User: The target is the probable chemoreceptor glutamine deamidase CheD from unclassified Acidobacteriota: MIRPHPLHAGELKVAGAPVRLVIHGLGSCVAVFVYDPDRRVGGLAHVLLPTPPKEPVHRAGRYATTAVAAMVSESLRMGARRAALLAKVTGGSRMFAIEAGADRPTIGDKNVEAALRALEEAGVRVVGTDTGGDRGRTVIADLEDGSLTIKTIRGSPRVI

The starting minibinder has 81 residues: SELEEDIREILQEQRISGRDERRQSRRDGDFSPREAIRRYGDIVEELIEDLEEQGEDSPELRREMRRRYRDFEREIRRLAQ

Predicted structure:
């Protein structure tokens, strides 16, 4: 079993198999995964915020819009084919919900929406999601098969 | 403001994530207190810049955010002993 490479908030990594990537303690942040299953090339980003306040952006992985753009571009550079790219999105929970207005989107909700919109605009099909809720997630991406394994404190692991 | 609330939530979550890194060090690699502190500080400073760009910066909020950084640094150094 290959030791997974950790991605901290705002980081992203694009690689080819065999590589495993891990994000620990994913709360309101989102993990965005793009992957070409034929070439076994893809990337994972640990996104904090929906959109950058200004350009240029120093850390593309920090924002949903720039993370998607960067991962697609880097995947193509590494031999992925755009038409073969698929995506999976997880995260966006509210771990410490308080009396914030129940009818307004949380930052987690905003991150999920921005990630999904950015993927749609990039023409990358989303084939799996596991978003929202009130628990933190540990996420492992395996570039050998394109699986995301999602672990929470309460539940059995899920694979998407 | 809405952005202020969002930023506080992010910082609270990132503090907990940073503390939890130590618990996981034996499985994913060596824990580095210096790197954990640096990463959290980078997040704080970037979020201050975001507030400035949105015209929502205030001296009180900046002091609170920088206090969160110092508290995190102190906690991580204590746990690394």

Where do they meet?

Reply: Binder helix 1 lies against target G27, S28, F96 and I107, with salt bridges to R104 and K110. Helix 2 meets target L48, P53 and R62. All structures and binding outcomes here are computed, not measured.

User: Does Q14→E/E21→L help or harm binding?

Reply: It helps greatly in the prediction and becomes the current lead. In helix 1, Q14 only grazes the target, whereas E14 hydrogen-bonds to the backbone of target G27, S28 and C29, whose NH groups plausibly suit a carboxylate. L21 rests against target H24, where E21 had only brushed H8. The pose also shifts, so neither replacement earns sole credit.

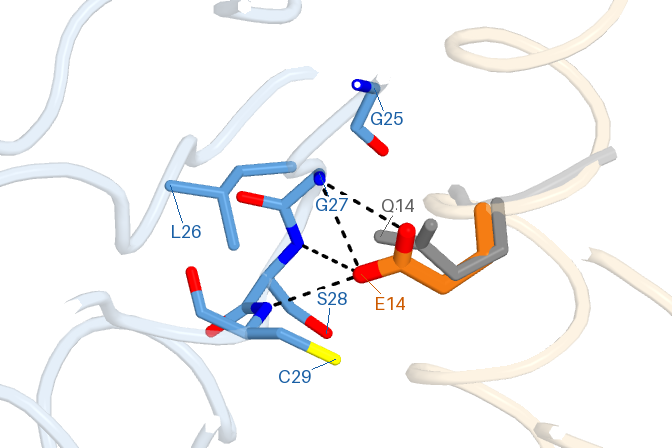
Q14→E near target G27, S28 and C29, with the old binder laid onto the new pose: old side chain gray, new orange, target blue. Only one of the repeated predictions is pictured each time, with dashes for its possible hydrogen bonds; the text follows the consensus of the predictions, so the two can differ.

User: Is S17→A/E53→D better, worse or the same as the current lead?

Reply: Better, as modelled, and both replacements carry forward. Helix 1 loses S17's hydrogen bonds to the backbone of target G25 and L26, while D53 in helix 2 keeps the salt bridge to target R62. These contacts don't explain the gain.

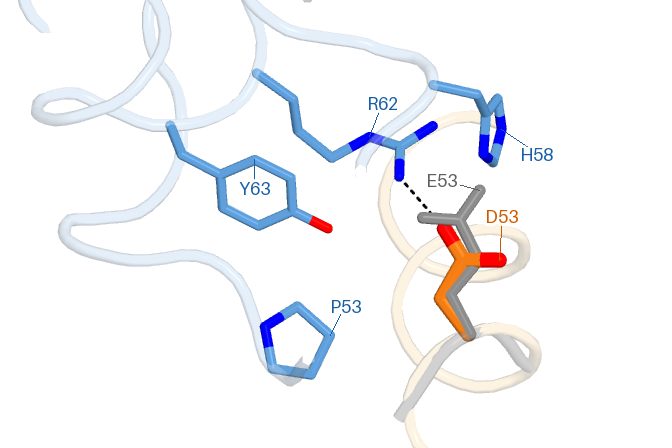
E53→D near target P53, R62 and Y63.

User: What is your verdict on D50→A/Q54→N?

Reply: Neutral; predicted binding is flat, so the current lead stays. In helix 2, A50 gives up packing against target L49 and Y63 and a hydrogen bond to Y63. Binder D53 picks up that bond, perhaps compensating. Binder position 54 still touches target P53.

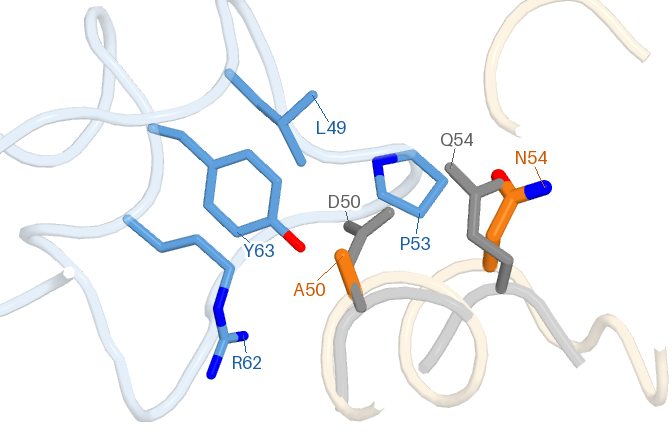
D50→A/Q54→N near target L49, P53 and Y63.

User: Would Q24→E/Q54→N be a stronger or weaker candidate?

Reply: Neither; the modelled mutant seems equivalent and isn't kept. In helix 1, E24 stays against target I153 but loses glutamine's hydrogen bond to the T152 backbone, suggesting that bond is dispensable. N54 again preserves contact with target P53.

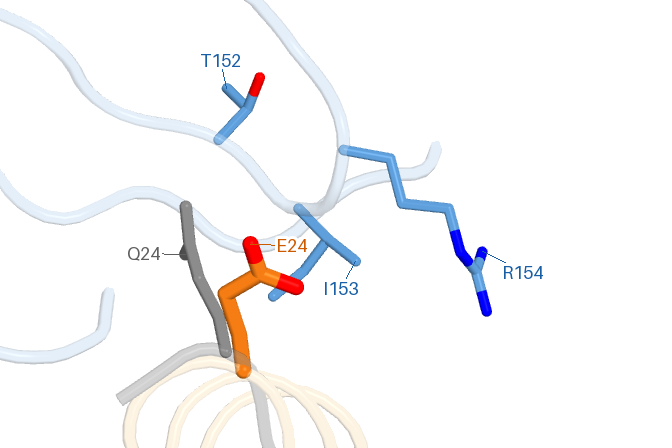
Q24→E near target T152 and I153.

User: What consequence does I10→T/E45→D have?

Reply: None is predicted, so the current lead stands. I10 in helix 1 nestles against target L49 and I107, which the smaller threonine only skims, apparently at little cost. Position 45 in helix 2 has no stable target contact either way.

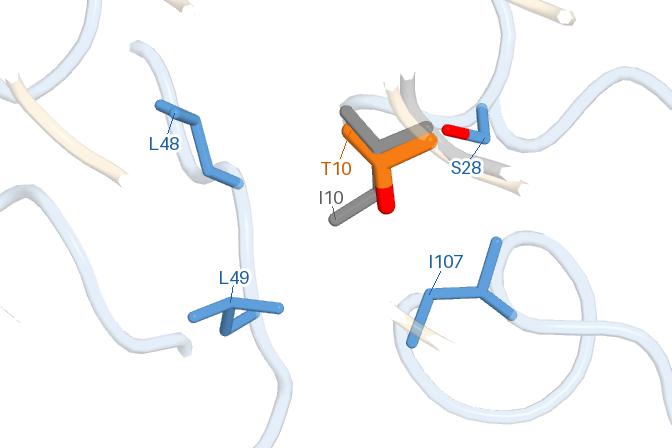
I10→T near target L49 and I107.

User: Tell me plainly whether E9→P/A17→T helps or harms.

Reply: It harms predicted binding severely. In the current lead, E9 pairs with target R104 and hydrogen-bonds to the I107 backbone, while A17 makes only glancing contact. The mutant cannot be placed reliably on the target. Proline probably disrupts helix 1, though threonine may contribute.

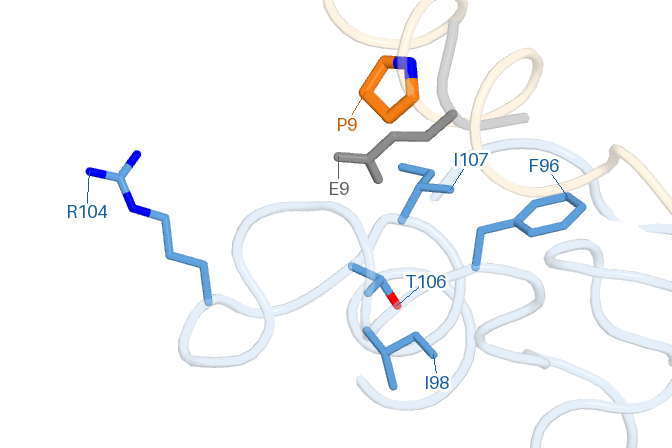
E9→P near target R104 and I107.

User: How does E46→T/D53→Q compare with the current lead?

Reply: It is predicted to be worse. In helix 2, T46 still touches target L48 and R62 but loses glutamate's salt bridges to R59 and R62. Q53 trades a salt bridge with target R62 for a hydrogen bond. Although binder D50 gains a bridge there, this basic patch seems to prefer the original acids.

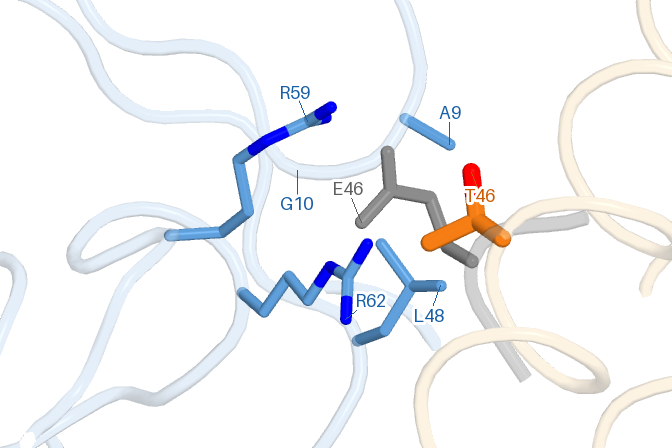
E46→T near target L48, R59 and R62.

User: What verdict would you give E13→P/D20→M?

Reply: Very unfavourable; expected binding falls sharply. In the current lead, E13 lies against target S28, R94, M95 and F96 and hydrogen-bonds to the M95 backbone, while D20 touches target I153. No trustworthy arrangement emerges for the mutant. Proline, lacking a backbone NH, may break helix 1, but its effect can't be separated from methionine's.

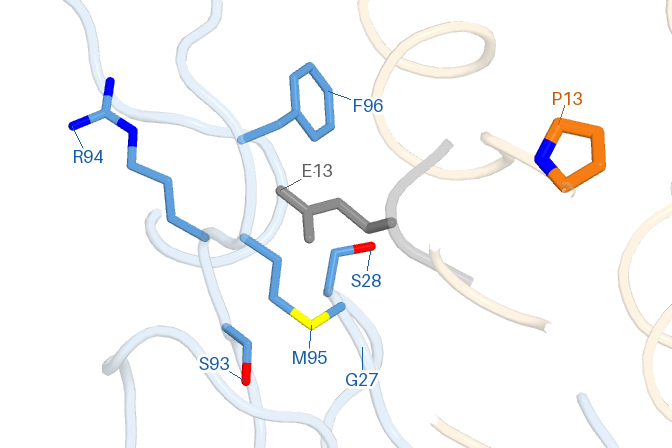
E13→P near target S28, M95 and F96, with the mutant laid onto the earlier design's pose.

User: Is F31→L/I43→F a stronger or weaker candidate?

Reply: Weaker, the prediction suggests. Loop residue 31 still touches target H24. In helix 2, F43 presses against target A9, C29, H46 and L48, where isoleucine made little contact, but binder E14 loses a hydrogen bond to target S28. The added bulk may disturb that neighbouring site.

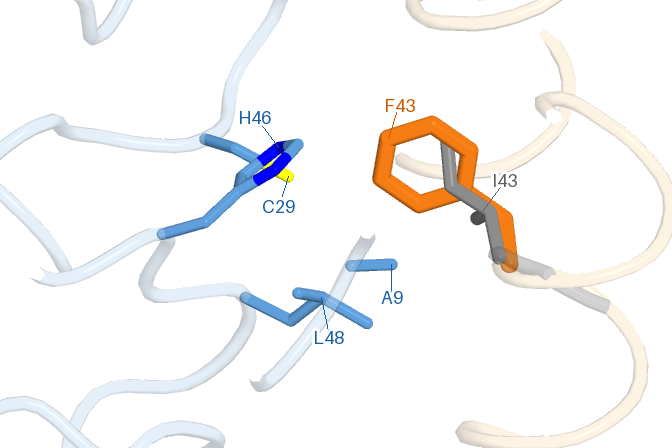
I43→F near target A9, C29, H46 and L48.

User: What does I10→T/D50→A do to binding?

Reply: Computed binding is about unchanged, and the current lead remains. Both smaller side chains loosen their contact with target L49, and binder D53 again takes over the hydrogen bond to target Y63. Both positions appear to tolerate trimming, even together.

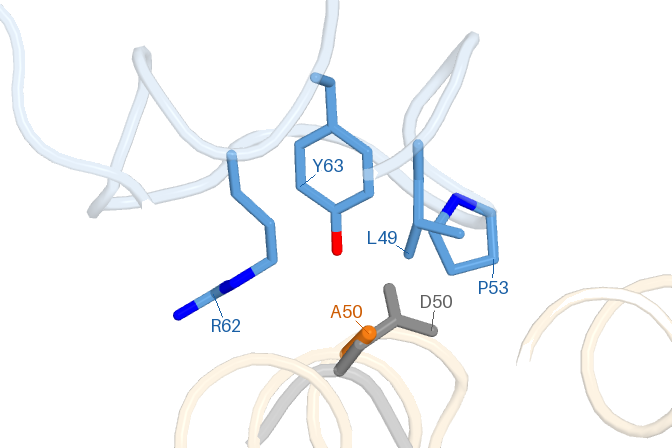
D50→A near target L49, R62 and Y63.

User: Does E14→D/E49→Q help or harm?

Reply: It harms, as modelled. D14 keeps the backbone hydrogen bond to target G27 but loses those to S28 and C29, probably because aspartate is too short. In helix 2, Q49 gives up a salt bridge to target R62, so either replacement could be responsible.

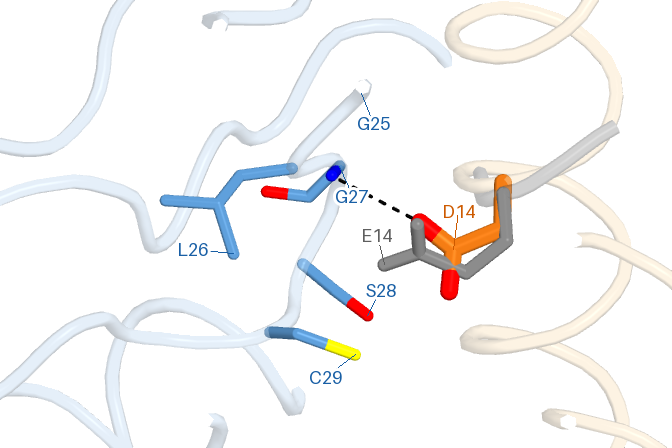
E14→D near target G27, S28 and C29.

User: Is E13→Q/E14→H better, worse or the same?

Reply: Worse, by prediction. Q13 keeps most of glutamate's contacts and adds a hydrogen bond to the target S93 backbone. H14 lies against target G27, S28 and C29 but hydrogen-bonds only to G27. Its ring seems a poor substitute for a carboxylate.

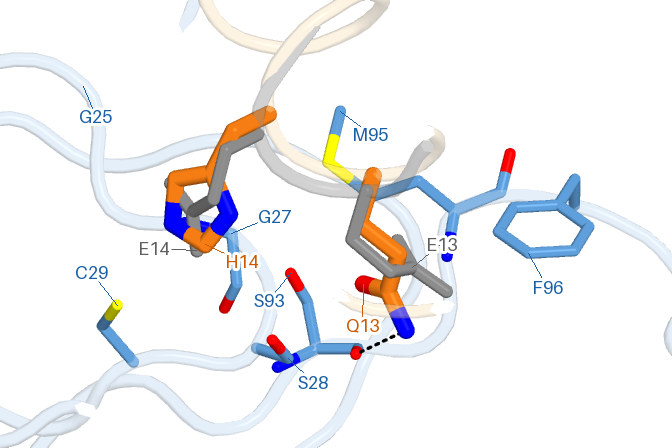
E13→Q/E14→H near target G27, S28, C29, S93 and M95.

User: How would you judge E9→D/E14→Q?

Reply: Very unfavourable; predicted binding drops steeply. D9 retains the links to target R104 and I107, but Q14 has no lasting target contact, and the pose shifts. Glutamine has glutamate's length without its charge, which suggests charge matters at binder position 14, although D9 may share the blame.

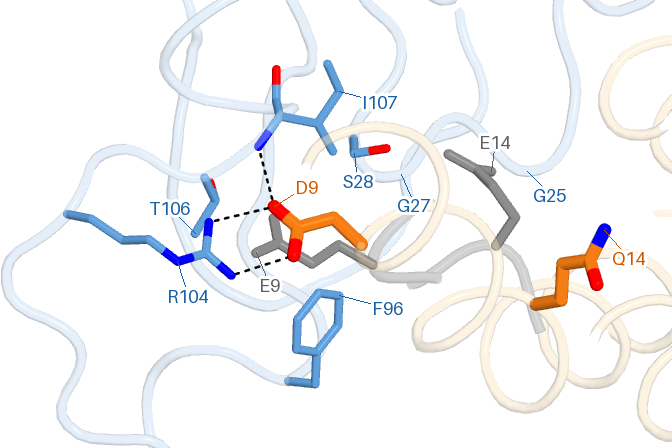
E9→D/E14→Q near target G27, S28, R104 and I107.

User: Would Q12→F/E14→N be stronger or weaker?

Reply: Weaker, it seems from the modelling. In helix 1, F12 adds target M95 to the existing F96 contact, while binder I16 loses its contact with F96. N14, short and neutral, keeps only the hydrogen bond to target G27, a loss that plausibly outweighs any aromatic packing.

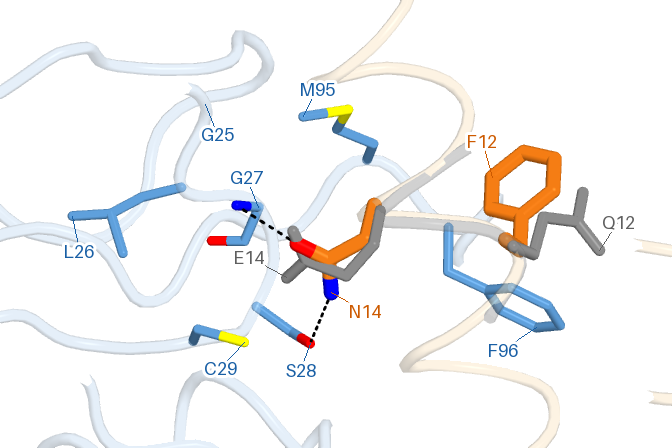
Q12→F/E14→N near target G27, S28, C29, M95 and F96.

User: What consequence does E14→W/F31→N have?

Reply: Predicted binding becomes much weaker. W14 loses the hold on target G27, S28 and C29, loop residue N31 leaves target H24, and the pose shifts. Tryptophan is probably too bulky and cannot accept hydrogen bonds as glutamate does, though the loop change may also cost something.

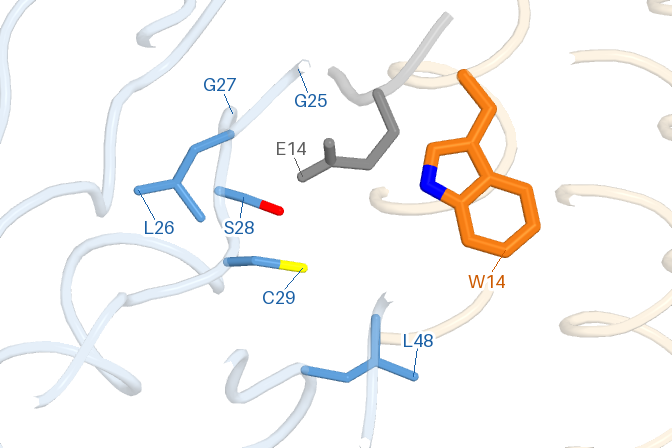
E14→W near target G27, S28 and C29.

User: Which design comes out best, and what does this target want?

Reply: The best is Q14→E/S17→A/E21→L/E53→D, predicted to bind far better than the start, with a confidently modelled interface: SELEEDIREILQEERIAGRDLRRQSRRDGDFSPREAIRRYGDIVEELIEDLEDQGEDSPELRREMRRRYRDFEREIRRLAQ

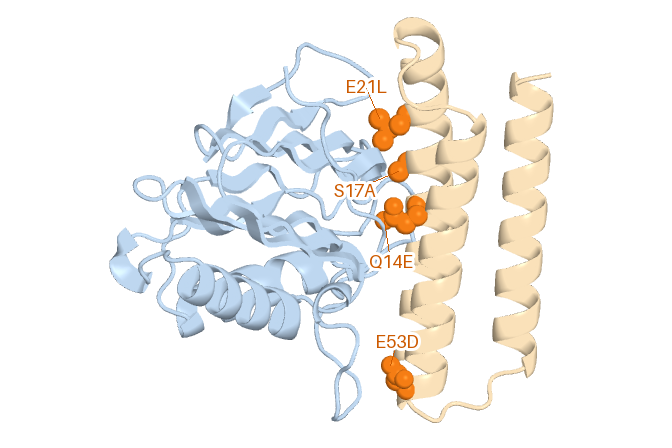
The final complex, target pale blue and binder pale orange, with side chains that differ from the start as orange spheres.

The predictions favour glutamate at binder position 14, with the reach and charge to engage the backbone of target G27, S28 and C29. Every mutant that replaces it fares worse, though each carries a second replacement.

They also favour an unbroken helix 1. Its acids E2, E5, D6 and E9 face target R104 and K110, while Q12, E13 and I16 supply packing around target M95 and F96. On helix 2, they favour acids at 46, 49 and 53, facing the target's R59 and R62 patch.

Binder positions 10, 24, 45, 50 and 54 tolerate the replacements tried. The predictions argue against designs with proline in helix 1, fewer acids at 46, 49 and 53, or, more tentatively, a bulky ring at 43 or the loss of F31.